The starting design is a nanobody modelled against an extracellular CFEM domain-containing membrane protein from the Fusarium oxysporum species complex.

Target sequence: MQFLSLLVLLAPVASSCGDNTYRCKNPDKSTAEEQAVTTKICSSLGNGYCYCNHRAEWFCDTFGEDINKFKRSCEDQGENWYWVDC

Starting nanobody: EVQLVESGGGLVQAGGSLRLSCVASGIGANVDFLAWYRQPPGNERDWVATILLGIIVYADSVKGRFTVSRDNAKNTLYLQMNSLEPEDTATYYCWDPMRNIWGQGTLVTVSS

Co-folded model of the target and the binder:
């Protein structure tokens, strides 16, 4: 069993979500469909990702003008599409 | 310590096809969450496609022409490019969004 100081530094982990992290949601769609929409918008903006632990879902890490671009893009997907923050 | 290495680029005539590879290596490397980007000569980097845990999304400009696939046993992500156009000329990069690690790129040149 290796000591804590070595294993923590060598194990890569996904970043936790901070401020201005968002995901597209739709109560009529599956989690997979929501993820596809979120991933397409986030990737098209060139933004990074984070894992939202309390929602157990992947979020887009936004900043600057991309904050409102992401939110509007979620809503523009059609009826019942919205966004949530982590 | 994850590294990404792209290959498969080259010169091809318009209407042709190429398959690019991105090999992930190092401790913890996998191909579950990767993206393809491209940088045309003298232009900004453009998003091409992303895979996240089996969900694949494409930029509108390549949808229907490009296909992402993977071979988990080889830790390799593929980009199959069909019906190539001169506008597809670029250096193609593989990106790990979780680690913010880029490959060195592979050049694709599409001649008319």
């Amino acid at each position: 069993m290796q000591f804590l100081s070595l294993l923590v530094l060598l194990a890569p982990v996904a970043s936790s979500c901070g401020d201005n992290t968002y995901r597209c949601k739709n109560p009529d769609k599956s989690t997979a469909e929501e993820q596809a929409v979120t991933t397409k918008i986030c990737s098209s903006l060139g933004n990074g990702y984070c894992y939202c632990n309390h929602r157990a879902e992947w979020f887009c890490d936004t900043f600057g003008e991309d904050i409102n671009k992401f939110k509007r893009s979620c809503e523009d997907q059609g009826e019942n599409w919205y966004w949530v923050d982590c | 310590e994850v590294q990404l290495v792209e290959s498969g680029g080259g010169l091809v005539q318009a209407g042709g096809s190429l398959r690019l590879s991105c090999v992930a290596s190092g401790i913890g490397a996998n191909v579950d969450f990767l993206a393809w980007y491209r940088q045309p000569p003298g232009n900004e980097r453009d998003w091409v496609a992303t895979i996240l845990l089996g969900i694949i999304v494409y930029a509108d400009s390549v949808k229907g022409r490009f296909t992402v696939s993977r071979d988990n046993a080889k830790n390799t992500l593929y980009l199959q490019m069909n019906s190539l156009e001169p506008e597809d000329t670029a250096t193609y990069y593989c990106w790990d969004p979780m680690r913010n690690i880029w490959g060195q790129g592979t050049l694709v040149t599409v001649s008319s």

Residues are numbered sequentially along each chain, with no antibody scheme. The nanobody's CDR2 residues T50, I55 and V57 and framework W47 lie along a target helix spanning A32 to S44. Binder T50 hydrogen-bonds to target S43, framework Y37 bonds to that serine's backbone, and framework D60 forms a salt bridge with target K40. Beside the helix, binder F33, L52, P97 and M98 gather around the target's aromatic strand residues Y49 and W58, while binder R99 reaches target P12 in a loop.

Every structure and binding change here is computed by a prediction model, and none is measured. Each trial mutates the reference, meaning the best design so far, which is initially the starting nanobody.

Q: In CDR2, T50 rests on target T39 and hydrogen-bonds to S43. Is T50Y likely to make the binder stickier?

A: No, it is predicted to be far less sticky, and the model cannot place it reliably. A tyrosine ring probably overfills the space against the helix and puts its hydroxyl too far out to replace threonine's bond. The reference stays.

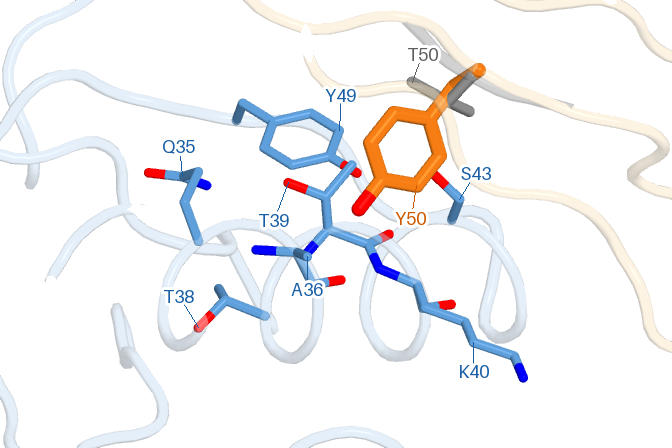
T50Y overlaid on the reference pose near target T39 and S43, with the old side chain gray, the new one orange and target residues blue. The close-ups each come from a single predicted structure, whose polar contacts are dashed; the text follows the consensus of the predictions, so the two can differ.

Q: Also in CDR2, L52 touches target Q35 and W58, and I55 covers A32, Q35 and A36. Should I expect L52A with I55D to boost binding?

A: No, expect a steep decline, with no dependable pose. Alanine removes nonpolar bulk and aspartate brings charge to an alanine-rich surface. Either could be responsible, and neither is kept.

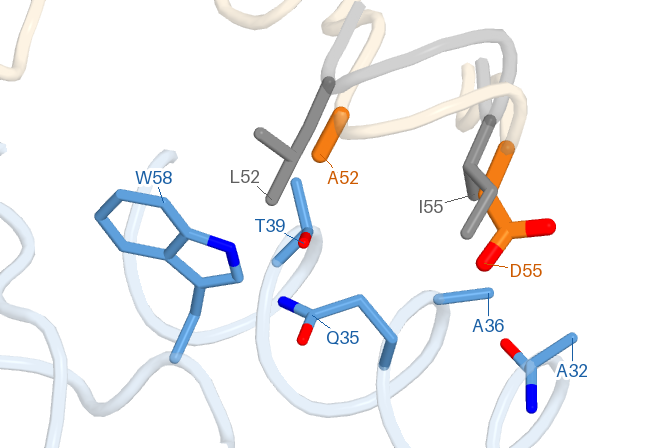
L52A and I55D with target A32, Q35, A36 and W58.

Q: I55 sits on target A32, Q35 and A36, while its CDR2 neighbor Y58 only grazes K40. Does I55P with Y58I leave predicted binding unchanged?

A: No, predicted binding goes down. P55 merely brushes target A32, and I58 makes no lasting contact. Lost coverage of the helix is a plausible cause, though the mutations cannot be separated.

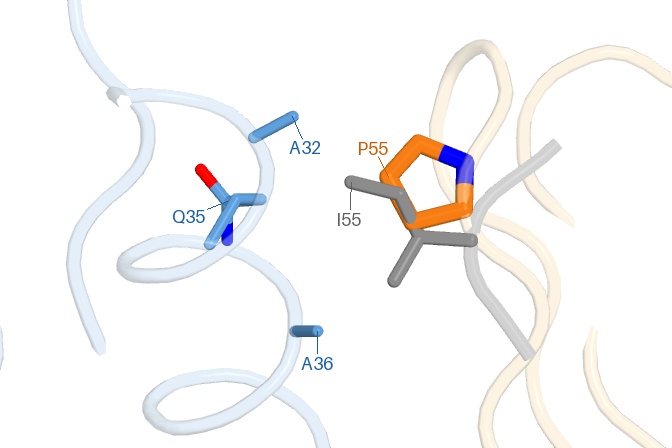
I55P beside target A32, Q35 and A36.

Q: In CDR1, F33 lies against target Y49 and W58, and L52 meets Q35 and W58. Is F33G with L52W likely to make the binder stickier?

A: No, it is predicted to be less sticky. G33 loses touch with the target, while W52 spreads across target Q35, T39, Y49 and W58, and binder L53 picks up Q35. The tryptophan reaches both aromatics, but that apparently does not make up for the pair's costs.

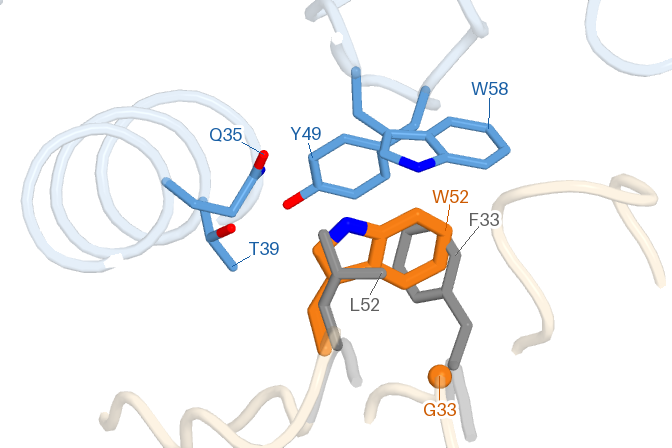
L52W and F33G with target Q35, T39, Y49 and W58.

Q: F33 contacts target Y49 and W58, and P97 in CDR3 also leans on Y49. Should I expect F33V with P97Y to boost binding?

A: No, expect a large drop, and no convincing pose emerges. Shrinking one neighbor of target Y49 while enlarging another and giving it a hydroxyl may spoil the fit, but the blame cannot be assigned.

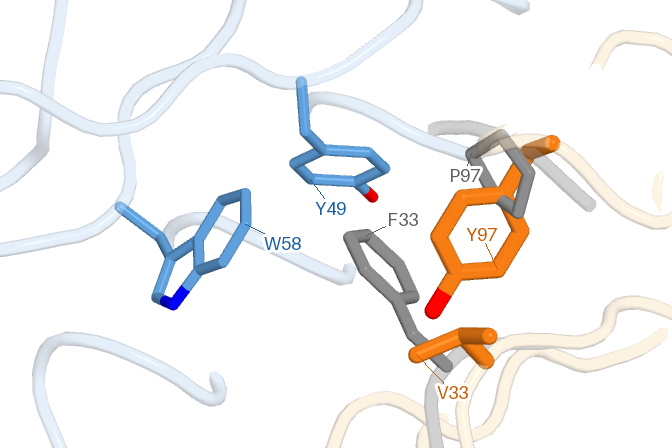
F33V and P97Y near target Y49 and W58.

Q: F33 covers the target's aromatic pair, and R99 in CDR3 rests on target P12. Does F33N with R99E leave predicted binding unchanged?

A: No, predicted binding falls, and the pose shifts. N33 has no stable contact, E99 only skims target P12, and binder L52 trades target W58 for T39 and Y49. A small polar amide is probably a poor partner for the rings, although the charge reversal may contribute.

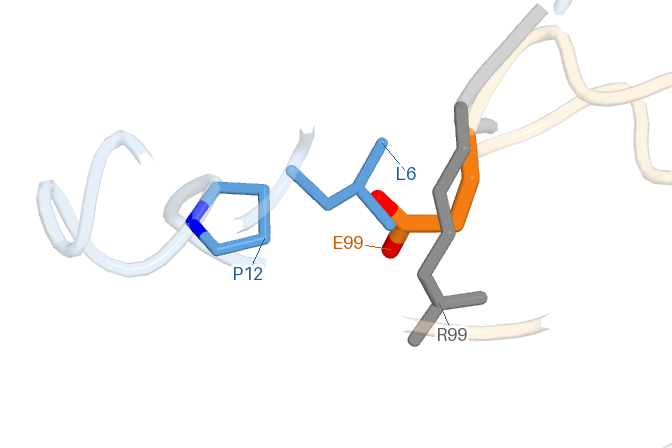
R99E with target L6 and P12.

Q: L52 touches target Q35 and W58, and V57 in CDR2 nestles against A36, T39 and K40. Is L52Y with V57E likely to make the binder stickier?

A: No, it is predicted to be much less sticky, with no trustworthy placement. Glutamate might seem a match for target K40, but binder D60 already pairs with that lysine, and valine's spot looks fairly enclosed. The tyrosine could equally be the trouble.

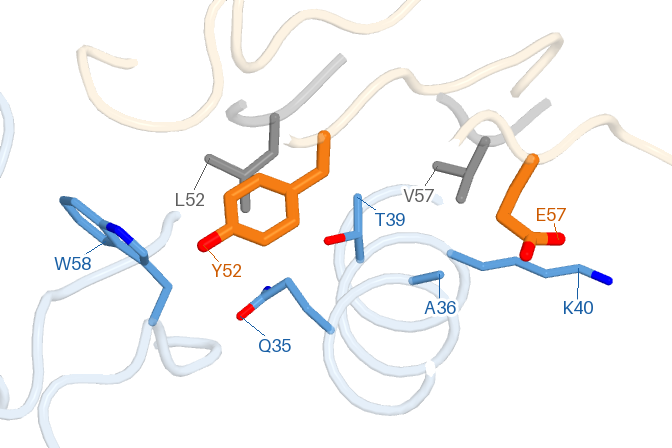
L52Y and V57E with target Q35, A36, T39, K40 and W58.

Q: F33 meets both target Y49 and W58. Should I expect F33L alone to boost binding?

A: No, expect about the same binding. L33 keeps target Y49 and lets go of W58, suggesting that a sizeable nonpolar side chain can serve here without a ring. With no gain, the reference retains F33.

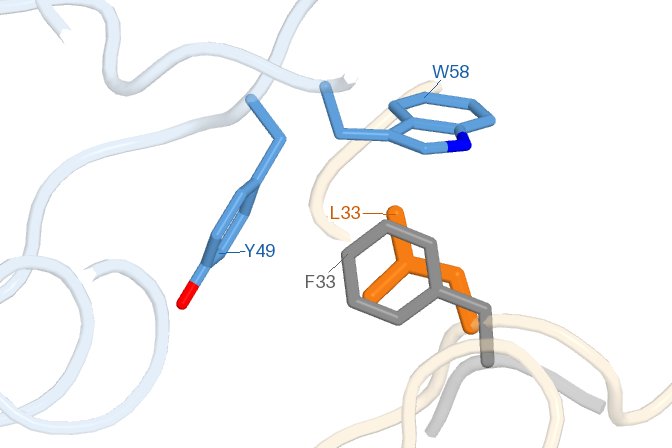
F33L beside target Y49 and W58.

Q: Does F33Y, which adds a hydroxyl to the ring lying on target Y49 and W58, leave predicted binding unchanged?

A: No, predicted binding goes down. Y33 holds target W58 but loses Y49. Leucine also gives up one aromatic without a penalty, so the cost may lie in accommodating a polar hydroxyl here.

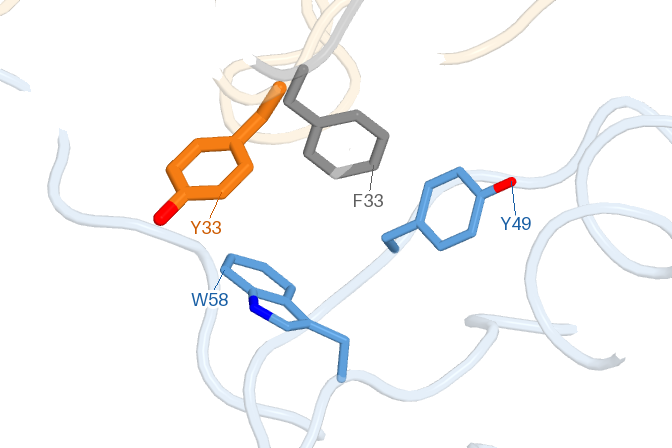
F33Y beside target Y49 and W58.

Q: L52 sits between target Q35 and W58. Is L52Y on its own likely to make the binder stickier?

A: No, it is predicted to be far less sticky, and the model settles on no reliable pose. This mutation alone could therefore explain the earlier result with V57E. Bulk is an incomplete explanation, since the larger W52 finds a pose, albeit with extra room from F33G.

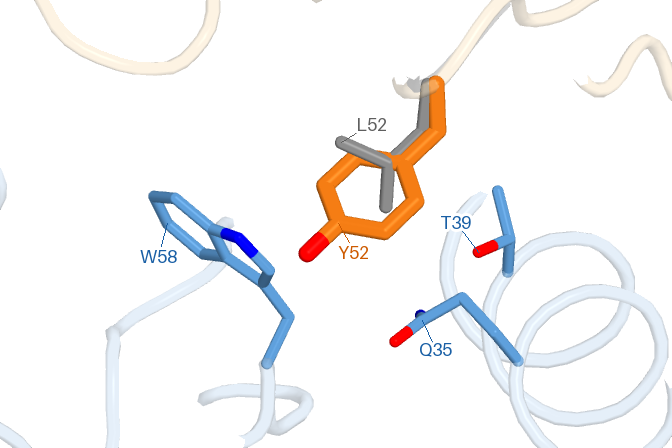
L52Y overlaid on the reference pose, with target Q35, T39 and W58.

Q: L52 contacts target Q35 and W58, and R99 contacts P12. Should I expect L52F with R99G to boost binding?

A: No, expect little change, so the reference stands. F52 reaches target Q35, T39, Y49 and W58, while binder F33 loses Y49 and G99 has no persistent contact. Unless the mutations offset each other, the arginine is dispensable and a plain ring fits at 52, which points to tyrosine's hydroxyl as the problem.

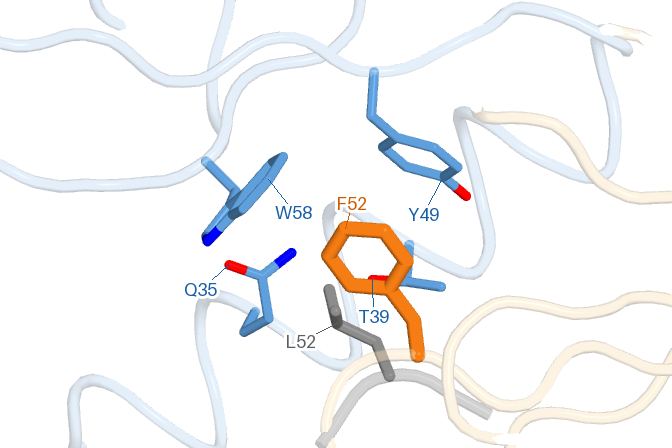
L52F among target Q35, T39, Y49 and W58.

Q: I55 covers target A32, Q35 and A36, and V57 covers A36, T39 and K40. Does I55V with V57D leave predicted binding unchanged?

A: No, predicted binding drops sharply, and the pose becomes uncertain. Pressing a short, charged aspartate against the helix seems the harsher change, but trimming I55 may matter too.

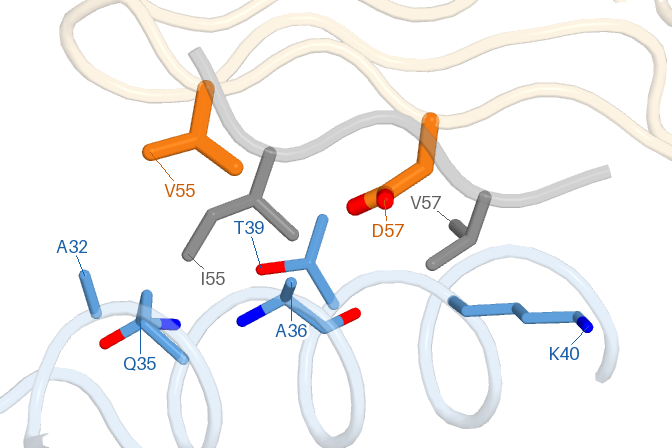
V57D and I55V along target A32, Q35, A36, T39 and K40.

Q: L52 offers a nonpolar surface to target Q35 and W58. Is L52N likely to make the binder stickier?

A: No, it is predicted to be less sticky. N52 makes a backbone hydrogen bond with target Q35 but no longer packs on W58, and binder K63 comes close to the like-charged target K40. The bond apparently cannot repay the lost hydrophobic contact and possible repulsion.

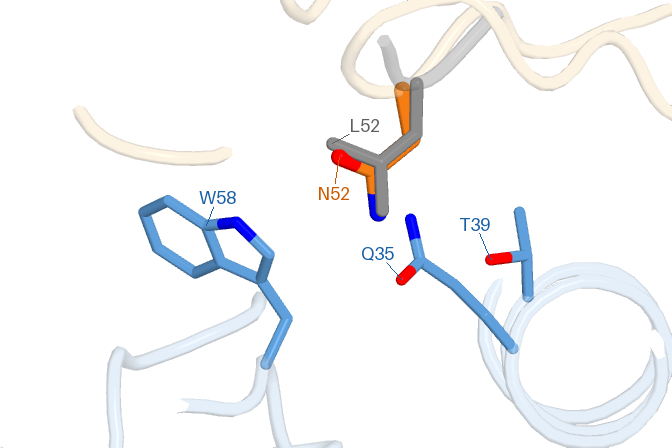
L52N with target Q35, T39 and W58.

Q: L52 lies on target Q35 and W58, and binder Y58 just brushes K40. Should I expect L52Y with Y58T to boost binding?

A: No, expect a steep decline, again without a credible pose. L52Y does this by itself, so all we learn about Y58T is that it offers no rescue.

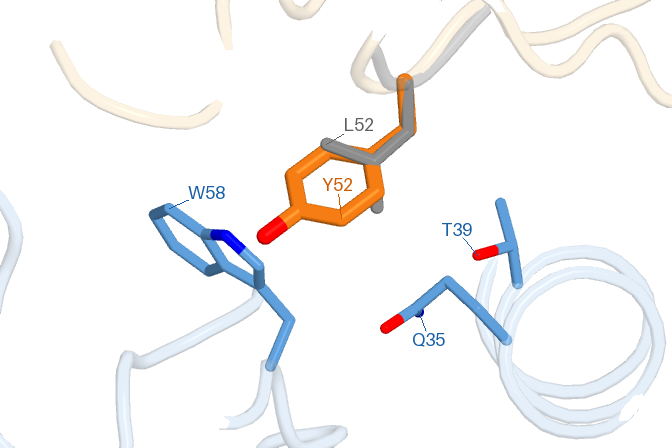
L52Y overlaid on the reference pose, near target Q35, T39 and W58.

Q: In CDR3, M98 leans on target W58 and R99 on P12. Does M98R with R99K leave predicted binding unchanged?

A: Yes, predicted binding is roughly unchanged, and the reference stays. R98 still lies on target W58, plausibly because its long chain and flat charged tip suit an aromatic face, while K99 has no regular contact. Binder Y37 and W95 gain target G46, and L52 takes over Y49 from F33.

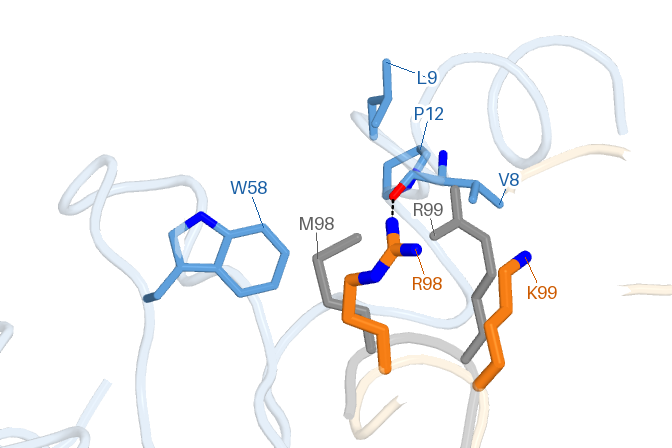
M98R and R99K with target V8, L9, P12 and W58.

Q: P97 in CDR3 rests against target Y49. Is P97F likely to make the binder stickier?

A: Yes, it is predicted to be stickier, and this variant becomes the reference. F97 keeps the contact with target Y49, which binder L52 now also touches in place of F33. Phenylalanine probably offers that ring a broader nonpolar surface than proline does. The earlier P97Y differs by a hydroxyl and comes with F33V, either of which might explain the contrast.

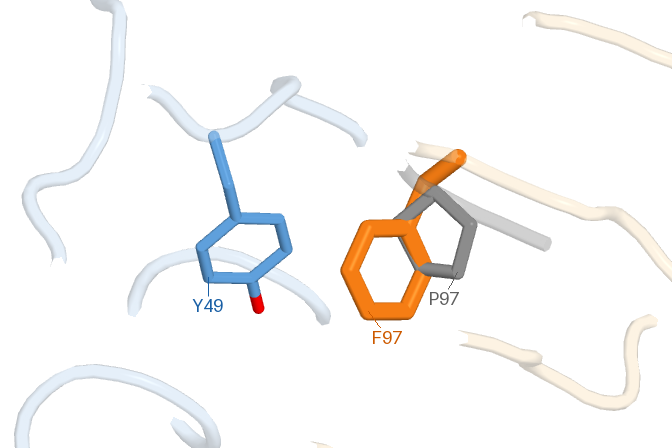
P97F beside target Y49.

Q: In the reference carrying F97, G54 in CDR2 has no steady target contact, and M98 touches target A14 and W58. Should I expect G54D with M98I to boost binding?

A: Yes, a boost is predicted, and both mutations are carried forward. I98 keeps target W58 but not A14, D54 makes no lasting contact, and binder W95 gains target G46. The stiffer isoleucine may settle CDR3, or aspartate may steady CDR2, but the contacts do not explain the gain and neither mutation is tested alone.

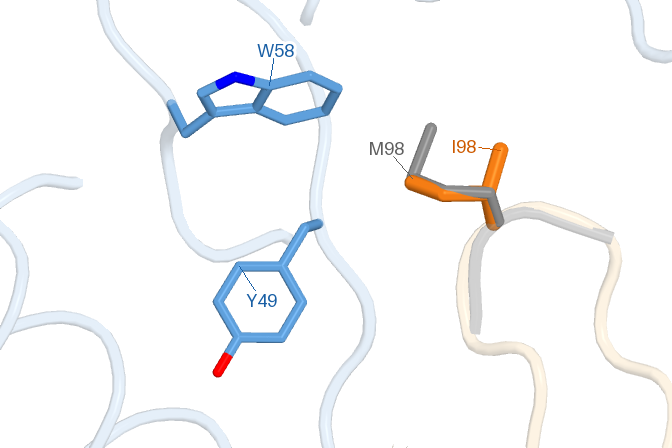
M98I with target Y49 and W58, the earlier binder overlaid on the new pose.

The best design overall carries G54D, P97F and M98I. It is predicted to bind far better than the start, with moderate confidence in the modelled interface.

Final nanobody: EVQLVESGGGLVQAGGSLRLSCVASGIGANVDFLAWYRQPPGNERDWVATILLDIIVYADSVKGRFTVSRDNAKNTLYLQMNSLEPEDTATYYCWDFIRNIWGQGTLVTVSS

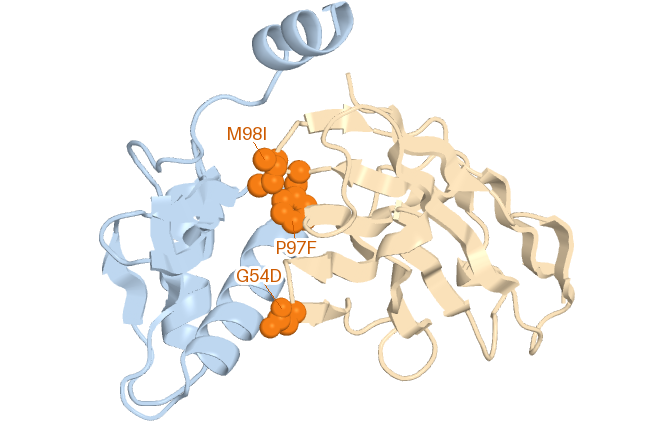
The whole final complex, with the target pale blue, the binder pale orange and side chains that differ from the start as orange spheres.

For this target, the predictions favor nonpolar cover over its two aromatic residues: binder F97 and L52 on Y49, and F33, L52, L53 and I98 on W58, with binder W95 on the nearby G46 and N47 loop. Leucine is tolerated at binder position 33, as is phenylalanine at 52 alongside R99G. Positions 98 and 99 appear more forgiving.

Along the target helix, the predictions favor keeping the small, hydrogen-bonding T50 and the branched, nonpolar I55 and V57. The framework contacts of Y37, W47 and D60 persist, though no trial tests them. Avoid tyrosine at binder positions 33, 50 and 52, and asparagine at 52. Be wary also of tiny or polar side chains at 33 and acids at 55 or 57, although that evidence comes from paired mutations.